# Side-chain replacements in a minibinder for a bacterial SIS domain protein

The target, a bacterial SIS domain-containing protein: MNIPYAAKQYLSELKEVLDDFNLEQFEKIVNLILNAYENEKQIFTMGNGGSASTASHFACDLNKGCCTNLEKKIKMICLNDNTPTLLAFANDVSYDVVFVEQLKNFFNPGDLVIGISGSGNSENVIKAIHHTKQNNGQTIGFSGFSGGKLAQMVDVPFVAKVDDIQKVEDIHMILVHMIMQAIYSALQPRGQK

The starting design, an 86-residue minibinder: HRRMTLRQFMEKNYRRYKDGNSSPDDIEDFISLAEMLRAAPDPDALFRQHGNNEPDGDTPEQARAFLDDMIAKLRALAAERRRAEQ

The predicted pose of the binder on its target:
């Protein structure tokens, strides 16, 4: 088998999925984030495995990339990034609660929670979303395949409709970068003080 | 709050998944945590440092070998359950 041929096949399949990119849901996601910013609400994000990396990167892009030169800052927290807290909850309680228990420490009504789960069925992400809905928060979910429970629960779902977890993760990262650019552009006229 | 070693933590969770009815997706999500621990320069030290736990005293190589074995068991369990769902 030819290595460049396999890479060309991967790219061809990815392009086909990207041709059906849901720009309507993208716009809704950007608007929820801008609304959270305008109302000085916190934004939480989390995921497992590759989605943990996506969540952590997302927080970097928004917190630093979008607002470095602005006085008013985006307040985004990736719940994967405090390793001691995550491991303590996993050890002392259950891996199912590692995100929702941290959310309880910080969450206020009106805050935004963005859950990232390739399958859309990760119990620890679902519990965090459920808590948010019960406490007057706004919810966004990134999933893949057919969307899973996450896509059915959140206020704004985004589903990377492809049967390949690696391409799901690629599409989620593309979405994160597109969101970053849209937010950056929207905040430029709002240069603070 | 009960302190435990990395080995005890992994064995407890393997037993919980084996004896329970967790979905294959949830087992695979836990595997991703185990893989993060395995990737550390010193998995036993990482687990001890976070969560105020006890050491096993394993070298990095011993901890990784144990985690490889536990991950293999968890993957077999997840695969078995995924087949049962179909």
């Amino acid at each position: 088998m030819n290595i460049p041929y396999a890479a060309k096949q991967y790219l061809s399949e990815l392009k086909e999925v990207l041709d059906d990119f849901n720009l309507e849901q993208f716009e809704k996601i950007v608007n929820l984030i801008l609304n959270a910013y305008e109302n000085e609400k916190q934004i939480f994000t989390m995921g497992n495995g590759g989605s943990a990396s996506t969540a952590s990167h997302f927080a970097c892009d928004l917190n630093k990339g979008c607002c470095t030169n602005l006085e008013k800052k985006i307040k985004m927290i990736c719940l994967n990034d405090n390793t001691p807290t995550l491991l303590a909850f996993a050890n002392d309680v259950s891996y199912d609660v590692v995100f929702v228990e941290q959310l309880k420490n910080f969450f206020n009504p009106g805050d935004l929670v963005i859950g990232i789960s390739g399958s859309g069925n990760s119990e620890n992400v679902i519990k965090a979303i459920h808590h948010t809905k019960q406490n007057n928060g706004q919810t966004i979910g990134f999933s893949g395949f057919s969307g899973g429970k996450l896509a059915q629960m959140v206020d704004v779902p985004f589903v990377a409709k492809v049967d390949d977890i690696q391409k799901v993760e690629d599409i989620h990262m593309i979405l994160v970068h597109m969101i970053m650019q849209a937010i950056y552009s929207a905040l430029q006229p709002r240069g603070q003080k | 709050h009960r302190r435990m070693t990395l080995r005890q933590f992994m064995e407890k969770n393997y037993r919980r998944y084996k004896d329970g009815n967790s979905s294959p997706d949830d087992i695979e999500d836990f595997i991703s945590l185990a893989e993060m621990l395995r990737a550390a320069p010193d998995p036993d030290a990482l687990f001890r440092q976070h969560g105020n736990n006890e050491p096993d005293g394993d070298t990095p190589e011993q901890a990784r070998a144990f985690l490889d074995d536990m991950i293999a068991k968890l993957r077999a369990l997840a695969a078995e359950r995924r087949r049962a769902e179909q």

The site on the target includes a helical stretch carrying T83, P84, L86, L87, A88 and A90, a mostly nonpolar surface that continues into N91, D92, V93 and the aromatic Y95. Loops contribute N48, G49, S119, N121 and S122, next to the acidic E123. All structures and binding effects described here are model predictions, and experiments could tell a different story.

## F47Y

Problem: What happens when F47Y adds a hydroxyl to a ring in the binder's third helix?

Solution: Computed binding stays about the same. F47 only grazes the target's N91, whereas tyrosine forms a hydrogen bond with it. The binder's H50 also trades contact with target T83 for A88. The new bond brings no net benefit, perhaps because both partners could bond to water instead, and F47 stays.

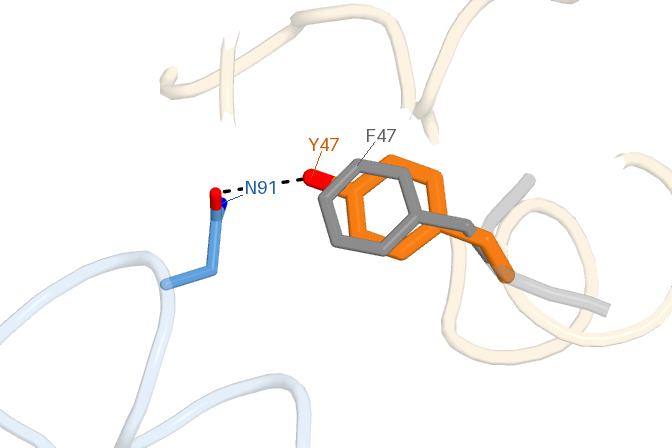
F47Y beside target N91, with the old side chain in gray, the new one in orange and the target in blue. These views use one predicted model apiece and draw its polar contacts as dashes; the discussion ignores those that don't recur across predictions.

## M4V

Problem: How does M4V, a shorter, branched side chain in the binder's opening loop, affect the design?

Solution: The mutant comes out ahead in the prediction. Methionine rests against target N91, while valine hardly reaches it, so the contacts do not explain the gain. M4V becomes part of the best design so far.

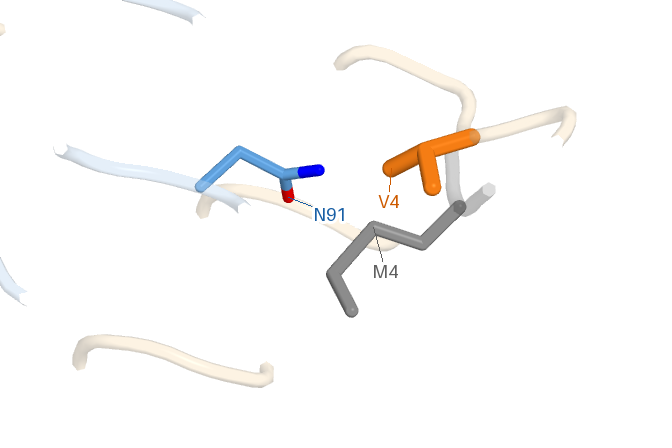
M4V next to target N91.

## F9Y/H50Y

Problem: What do two tyrosines do, with F9Y in the binder's first helix and H50Y in the loop after its third?

Solution: This mutant is far less likely to bind, by the model. In the best design so far, F9 lies against target A90 and N91, and H50 against P84 and L87. The mutant cannot be placed reliably, so its contacts are unknown. Either larger side chain might crowd the interface, but their effects cannot be separated. Neither is kept.

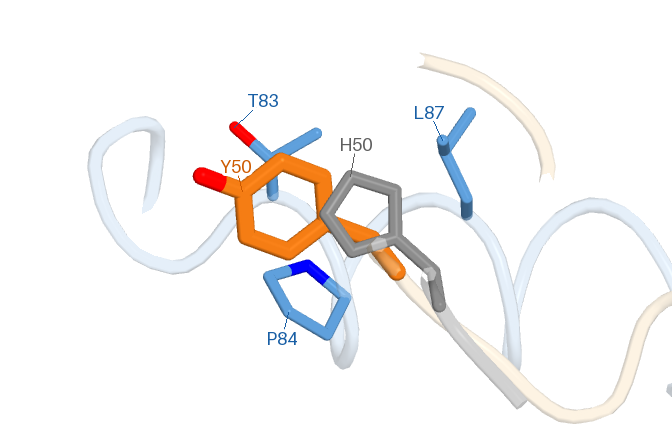
H50Y with target T83, P84 and L87, the mutant overlaid on the earlier design's pose.

## H50Q

Problem: How does the binder fare when H50Q puts a flexible amide at that loop position?

Solution: Computed binding goes up sharply. Glutamine keeps histidine's contacts with target P84 and L87 and also reaches T83. Elsewhere, binder F9 gains contact with L87, and binder R16 forms hydrogen bonds to the backbone of A90 and N91. Bonds from binder K12 and S32 to the backbone of target N91 and G49, respectively, are lost. Glutamine may fit this surface more easily than a rigid ring, letting the first helix settle against the target. H50Q is carried forward.

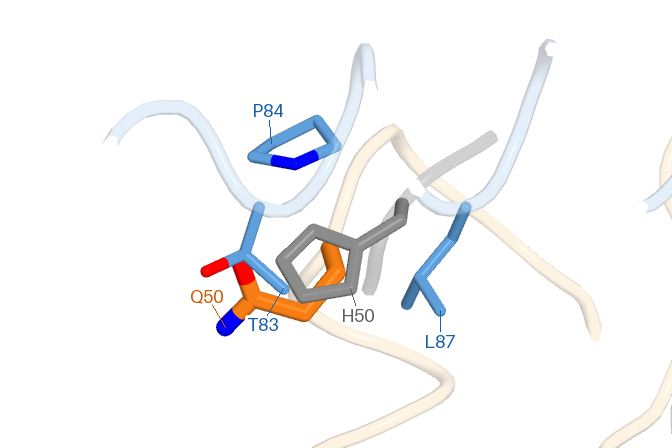
H50Q alongside target T83, P84 and L87.

## L46F

Problem: What follows from L46F, which introduces an aromatic ring into the binder's third helix?

Solution: The replacement is predicted to be helpful. Leucine has no consistent contact with the target, but phenylalanine leans on target T83. The larger side chain probably spans a gap and covers some of the threonine's nonpolar surface. L46F joins M4V and H50Q in the best design so far.

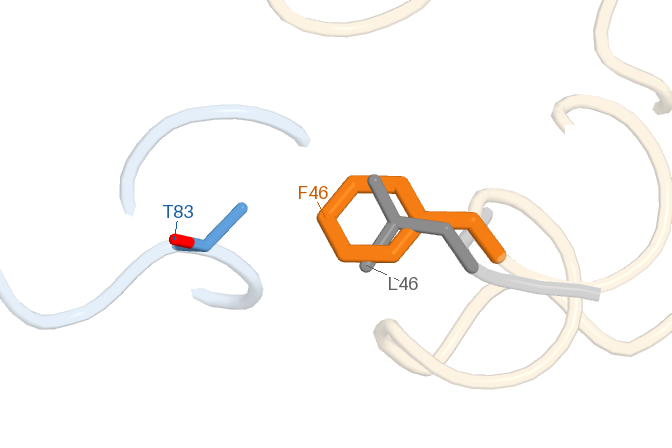
L46F near target T83.

## F9N/D26N

Problem: What is the effect of two asparagines, F9N in the binder's first helix and D26N in its second?

Solution: The pair underperforms badly in silico. Beforehand, F9 touches target L87, A90 and N91. D26 sits against target E123 and bonds to its backbone, close to the negative charges of both E123 and target D96. The mutant has no dependable pose. Losing the ring's nonpolar packing is a plausible cause, though this pair alone cannot establish it. The mutant is set aside.

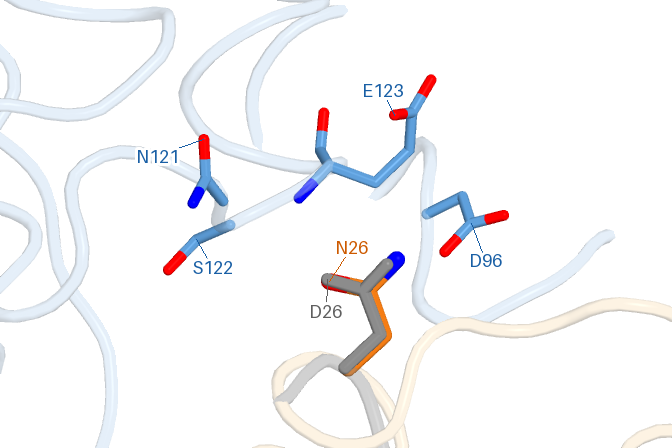
D26N with target D96, N121, S122 and E123, the mutant superimposed on the earlier design's pose.

## R16G

Problem: How does the design respond when R16G removes a side chain from the binder's first helix?

Solution: Computed binding goes down steeply. Arginine donates hydrogen bonds to the backbone of target A90, N91 and V93, and glycine makes no lasting contact. Binder Q50 also loses target T83 and L87, although binder F46 picks up L87. The missing bonds are the likely cause, and glycine may loosen the helix too. R16 remains.

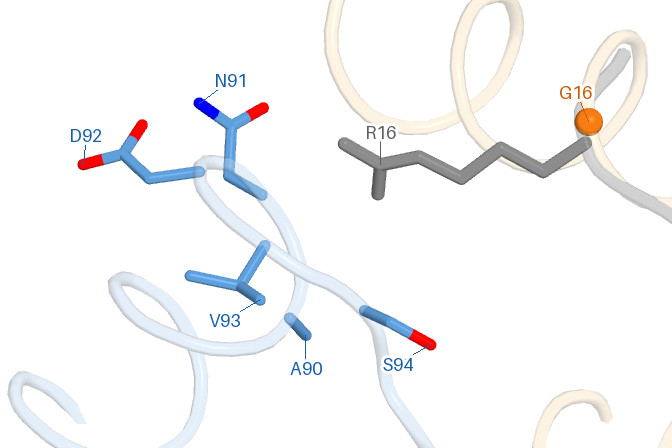
R16G and the target stretch from A90 to S94.

## D26E

Problem: What changes when D26E lengthens an acidic side chain in the binder's second helix?

Solution: The mutant comes out behind in the prediction. Glutamate still touches target E123 and remains near the like charges of D96 and E123, but it loses the bond to the E123 backbone. The extra carbon may spoil that geometry without easing the repulsion. Elsewhere, binder D29 loses a bond to target N48 and binder Q50 leaves T83 and L87, while binder S32 and F46 gain contacts with G49 and L87, respectively. D26E is dropped.

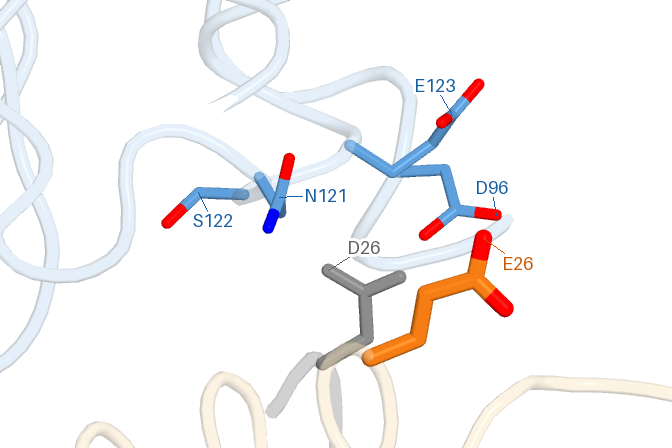
D26E among target D96, N121, S122 and E123.

## F30L

Problem: Does it matter if F30L exchanges a ring in the binder's second helix for a smaller nonpolar group?

Solution: F30L is predicted to be very harmful. Both residues touch target Y95, and the mutant even adds a hydrogen bond from binder Y17 to target D96. The difference presumably lies in the quality of the packing, since phenylalanine offers tyrosine a broad aromatic surface that leucine lacks. F30 is retained.

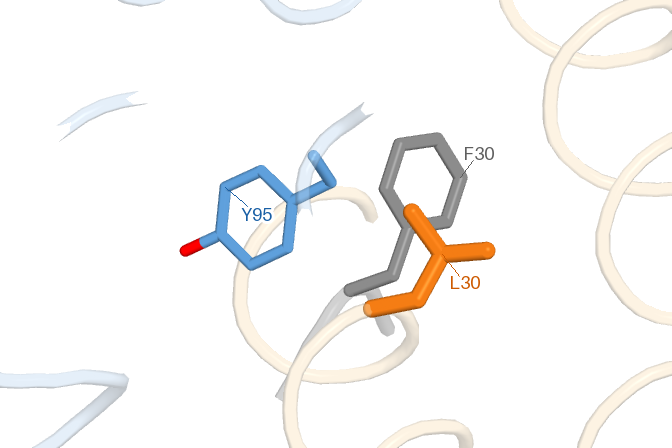
F30L beside target Y95.

## D26R

Problem: What does reversing a charge in the binder's second helix with D26R do?

Solution: By the model, the mutant is much less likely to bind. Arginine replaces the like-charge pairing with a salt bridge to target D96 and still touches E123, but the bond to the E123 backbone disappears. Binder S32 gains a bond to target G49, and binder D29 loses one to N48. As with glutamate, a long side chain seems to fit poorly here, even with a complementary charge. The best design so far is unchanged.

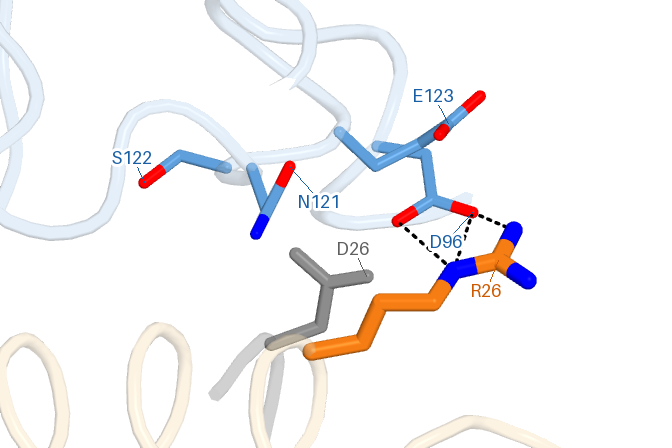
D26R with target D96, N121, S122 and E123.

## D26N/R48A

Problem: How does the binder do with two charges removed, by D26N in its second helix and R48A in its third?

Solution: This mutant outperforms the best design so far in silico. Asparagine preserves aspartate's packing and backbone bond with target E123 without bringing a negative charge near D96 and E123. Position 48 has no regular target contact as either arginine or alanine. Binder S32 and D29 change just as they do with D26R, so those shifts are unlikely to decide the result.

Relief of repulsion is a reasonable explanation, but R48A may contribute, and both replacements are carried forward. The result also points to F9N as the likelier problem in F9N/D26N.

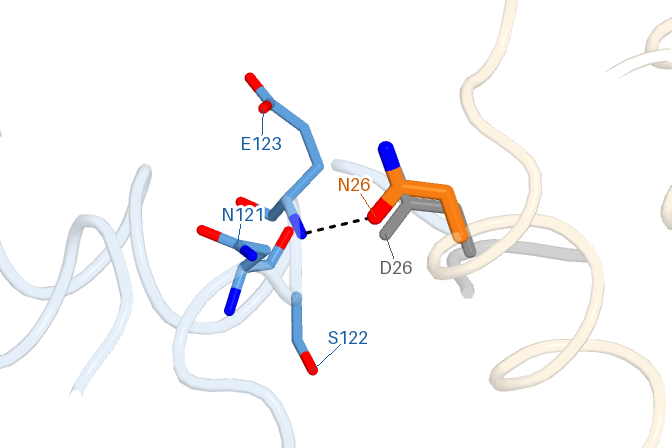
D26N next to target N121, S122 and E123.

## H1V

Problem: What comes of H1V, which places a small nonpolar residue at the binder's N terminus?

Solution: The replacement is predicted to be harmless, with no real gain either. Histidine rests on target A88, and valine finds no stable partner. That contact appears dispensable, perhaps because chain ends tend to be mobile. The design keeps H1.

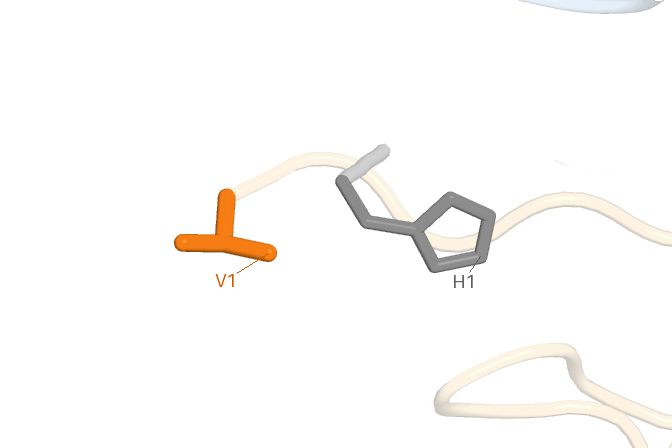
H1V, with the old binder overlaid on the new pose and no target residue near enough to draw.

## F9Y/F47L

Problem: What happens when F9Y adds a hydroxyl in the binder's first helix and F47L removes a ring from its third?

Solution: The mutant falls far behind in the prediction. F9 ordinarily covers target L87, A90 and N91, and F47 now also meets L87. The model finds no convincing placement for the mutant. Both mutants containing F9Y fare very poorly, which suggests that a hydroxyl is hard to accommodate there, but neither tests it alone. Both phenylalanines stay.

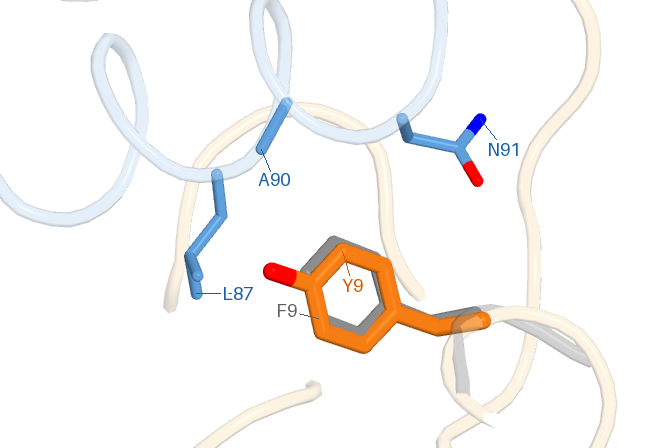
F9Y with target L87, A90 and N91, the mutant laid over the earlier design's pose.

## D29T

Problem: How does D29T, a neutral, branched residue in place of an acid, suit the binder's second helix?

Solution: There is a large drop in computed binding. Aspartate touches target N48 and forms a hydrogen bond with S122. Threonine keeps the N48 contact and adds one with Y95, but the S122 bond is gone. The added packing apparently cannot make up for it, and threonine's branching may also strain the helix. D29 stays in place.

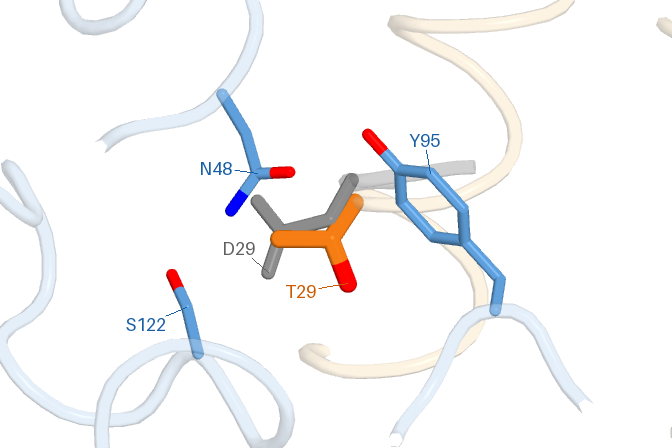
D29T among target N48, Y95 and S122.

## D25L

Problem: What results when D25L makes an acidic position in the binder's second helix nonpolar?

Solution: In silico, the mutant underperforms by a wide margin. Aspartate only brushes target S119 and N121, and the leucine mutant has no trustworthy pose. Such light contacts do not explain the loss. One possibility is that aspartate stabilizes the start of the helix, as it often does in proteins. D25L is not kept.

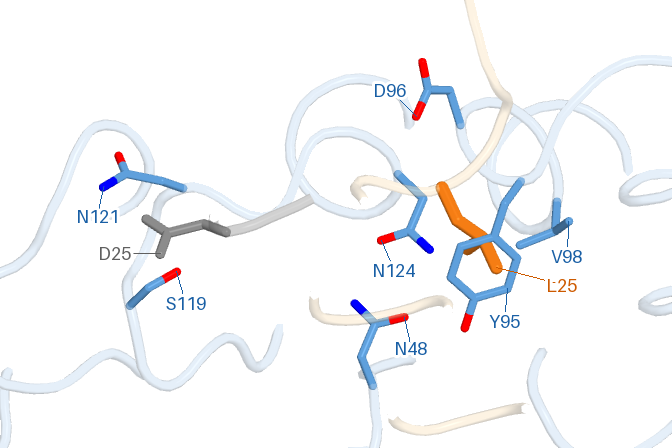
D25L overlaid on the earlier design's pose, with target residues including N48, Y95, D96, S119 and N121.

## E28D

Problem: What is the effect of E28D, which shortens an acid in the binder's second helix?

Solution: The mutant comes out roughly level in the prediction. Neither side chain engages the target consistently, and the charge is conserved, which probably explains the lack of effect. E28 is retained.

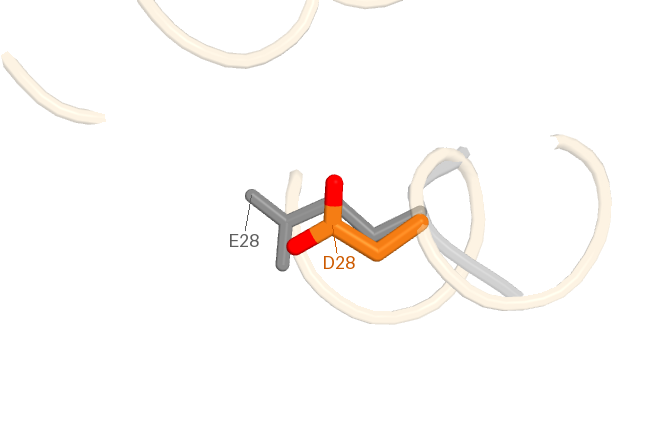
E28D, with no target residue close enough to show.

## The design with M4V/D26N/L46F/R48A/H50Q

The best design overall carries M4V/D26N/L46F/R48A/H50Q. By the model, it is far more likely to bind than the starting design, and its interface is predicted with confidence.

Its sequence: HRRVTLRQFMEKNYRRYKDGNSSPDNIEDFISLAEMLRAAPDPDAFFAQQGNNEPDGDTPEQARAFLDDMIAKLRALAAERRRAEQ

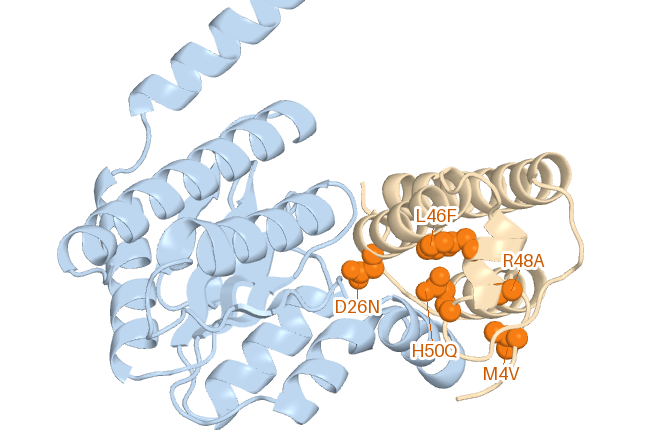
The final complex, with the target in pale blue, the binder in pale orange and the side chains that differ from the start as orange spheres.

## What this target wants from a binder

The predictions favor broad, mostly nonpolar coverage of the target's helical surface from T83 to A90. Binder F9, L33, F46 and F47 supply it, together with glutamine rather than histidine at position 50. Against target Y95, the model prefers phenylalanine to leucine at binder position 30. It also prefers valine to methionine at position 4, for reasons the contacts leave unclear.

Around this packing, the predictions reward well-placed hydrogen bonds. Binder R16 reaches the target backbone at A90, N91 and V93, and binder D29 bonds to S122. Position 26 does best with a short polar side chain that keeps the bond to the backbone of target E123. Neutral asparagine is favored there, although its benefit is seen only together with R48A.

The predictions argue against long charged side chains at binder position 26, and against giving up R16, D25, D29 or F30. Replacing F9 also looks risky, though it is only tested in pairs. A new hydrogen bond or salt bridge does not by itself raise computed binding, so each should be weighed against the contacts it displaces.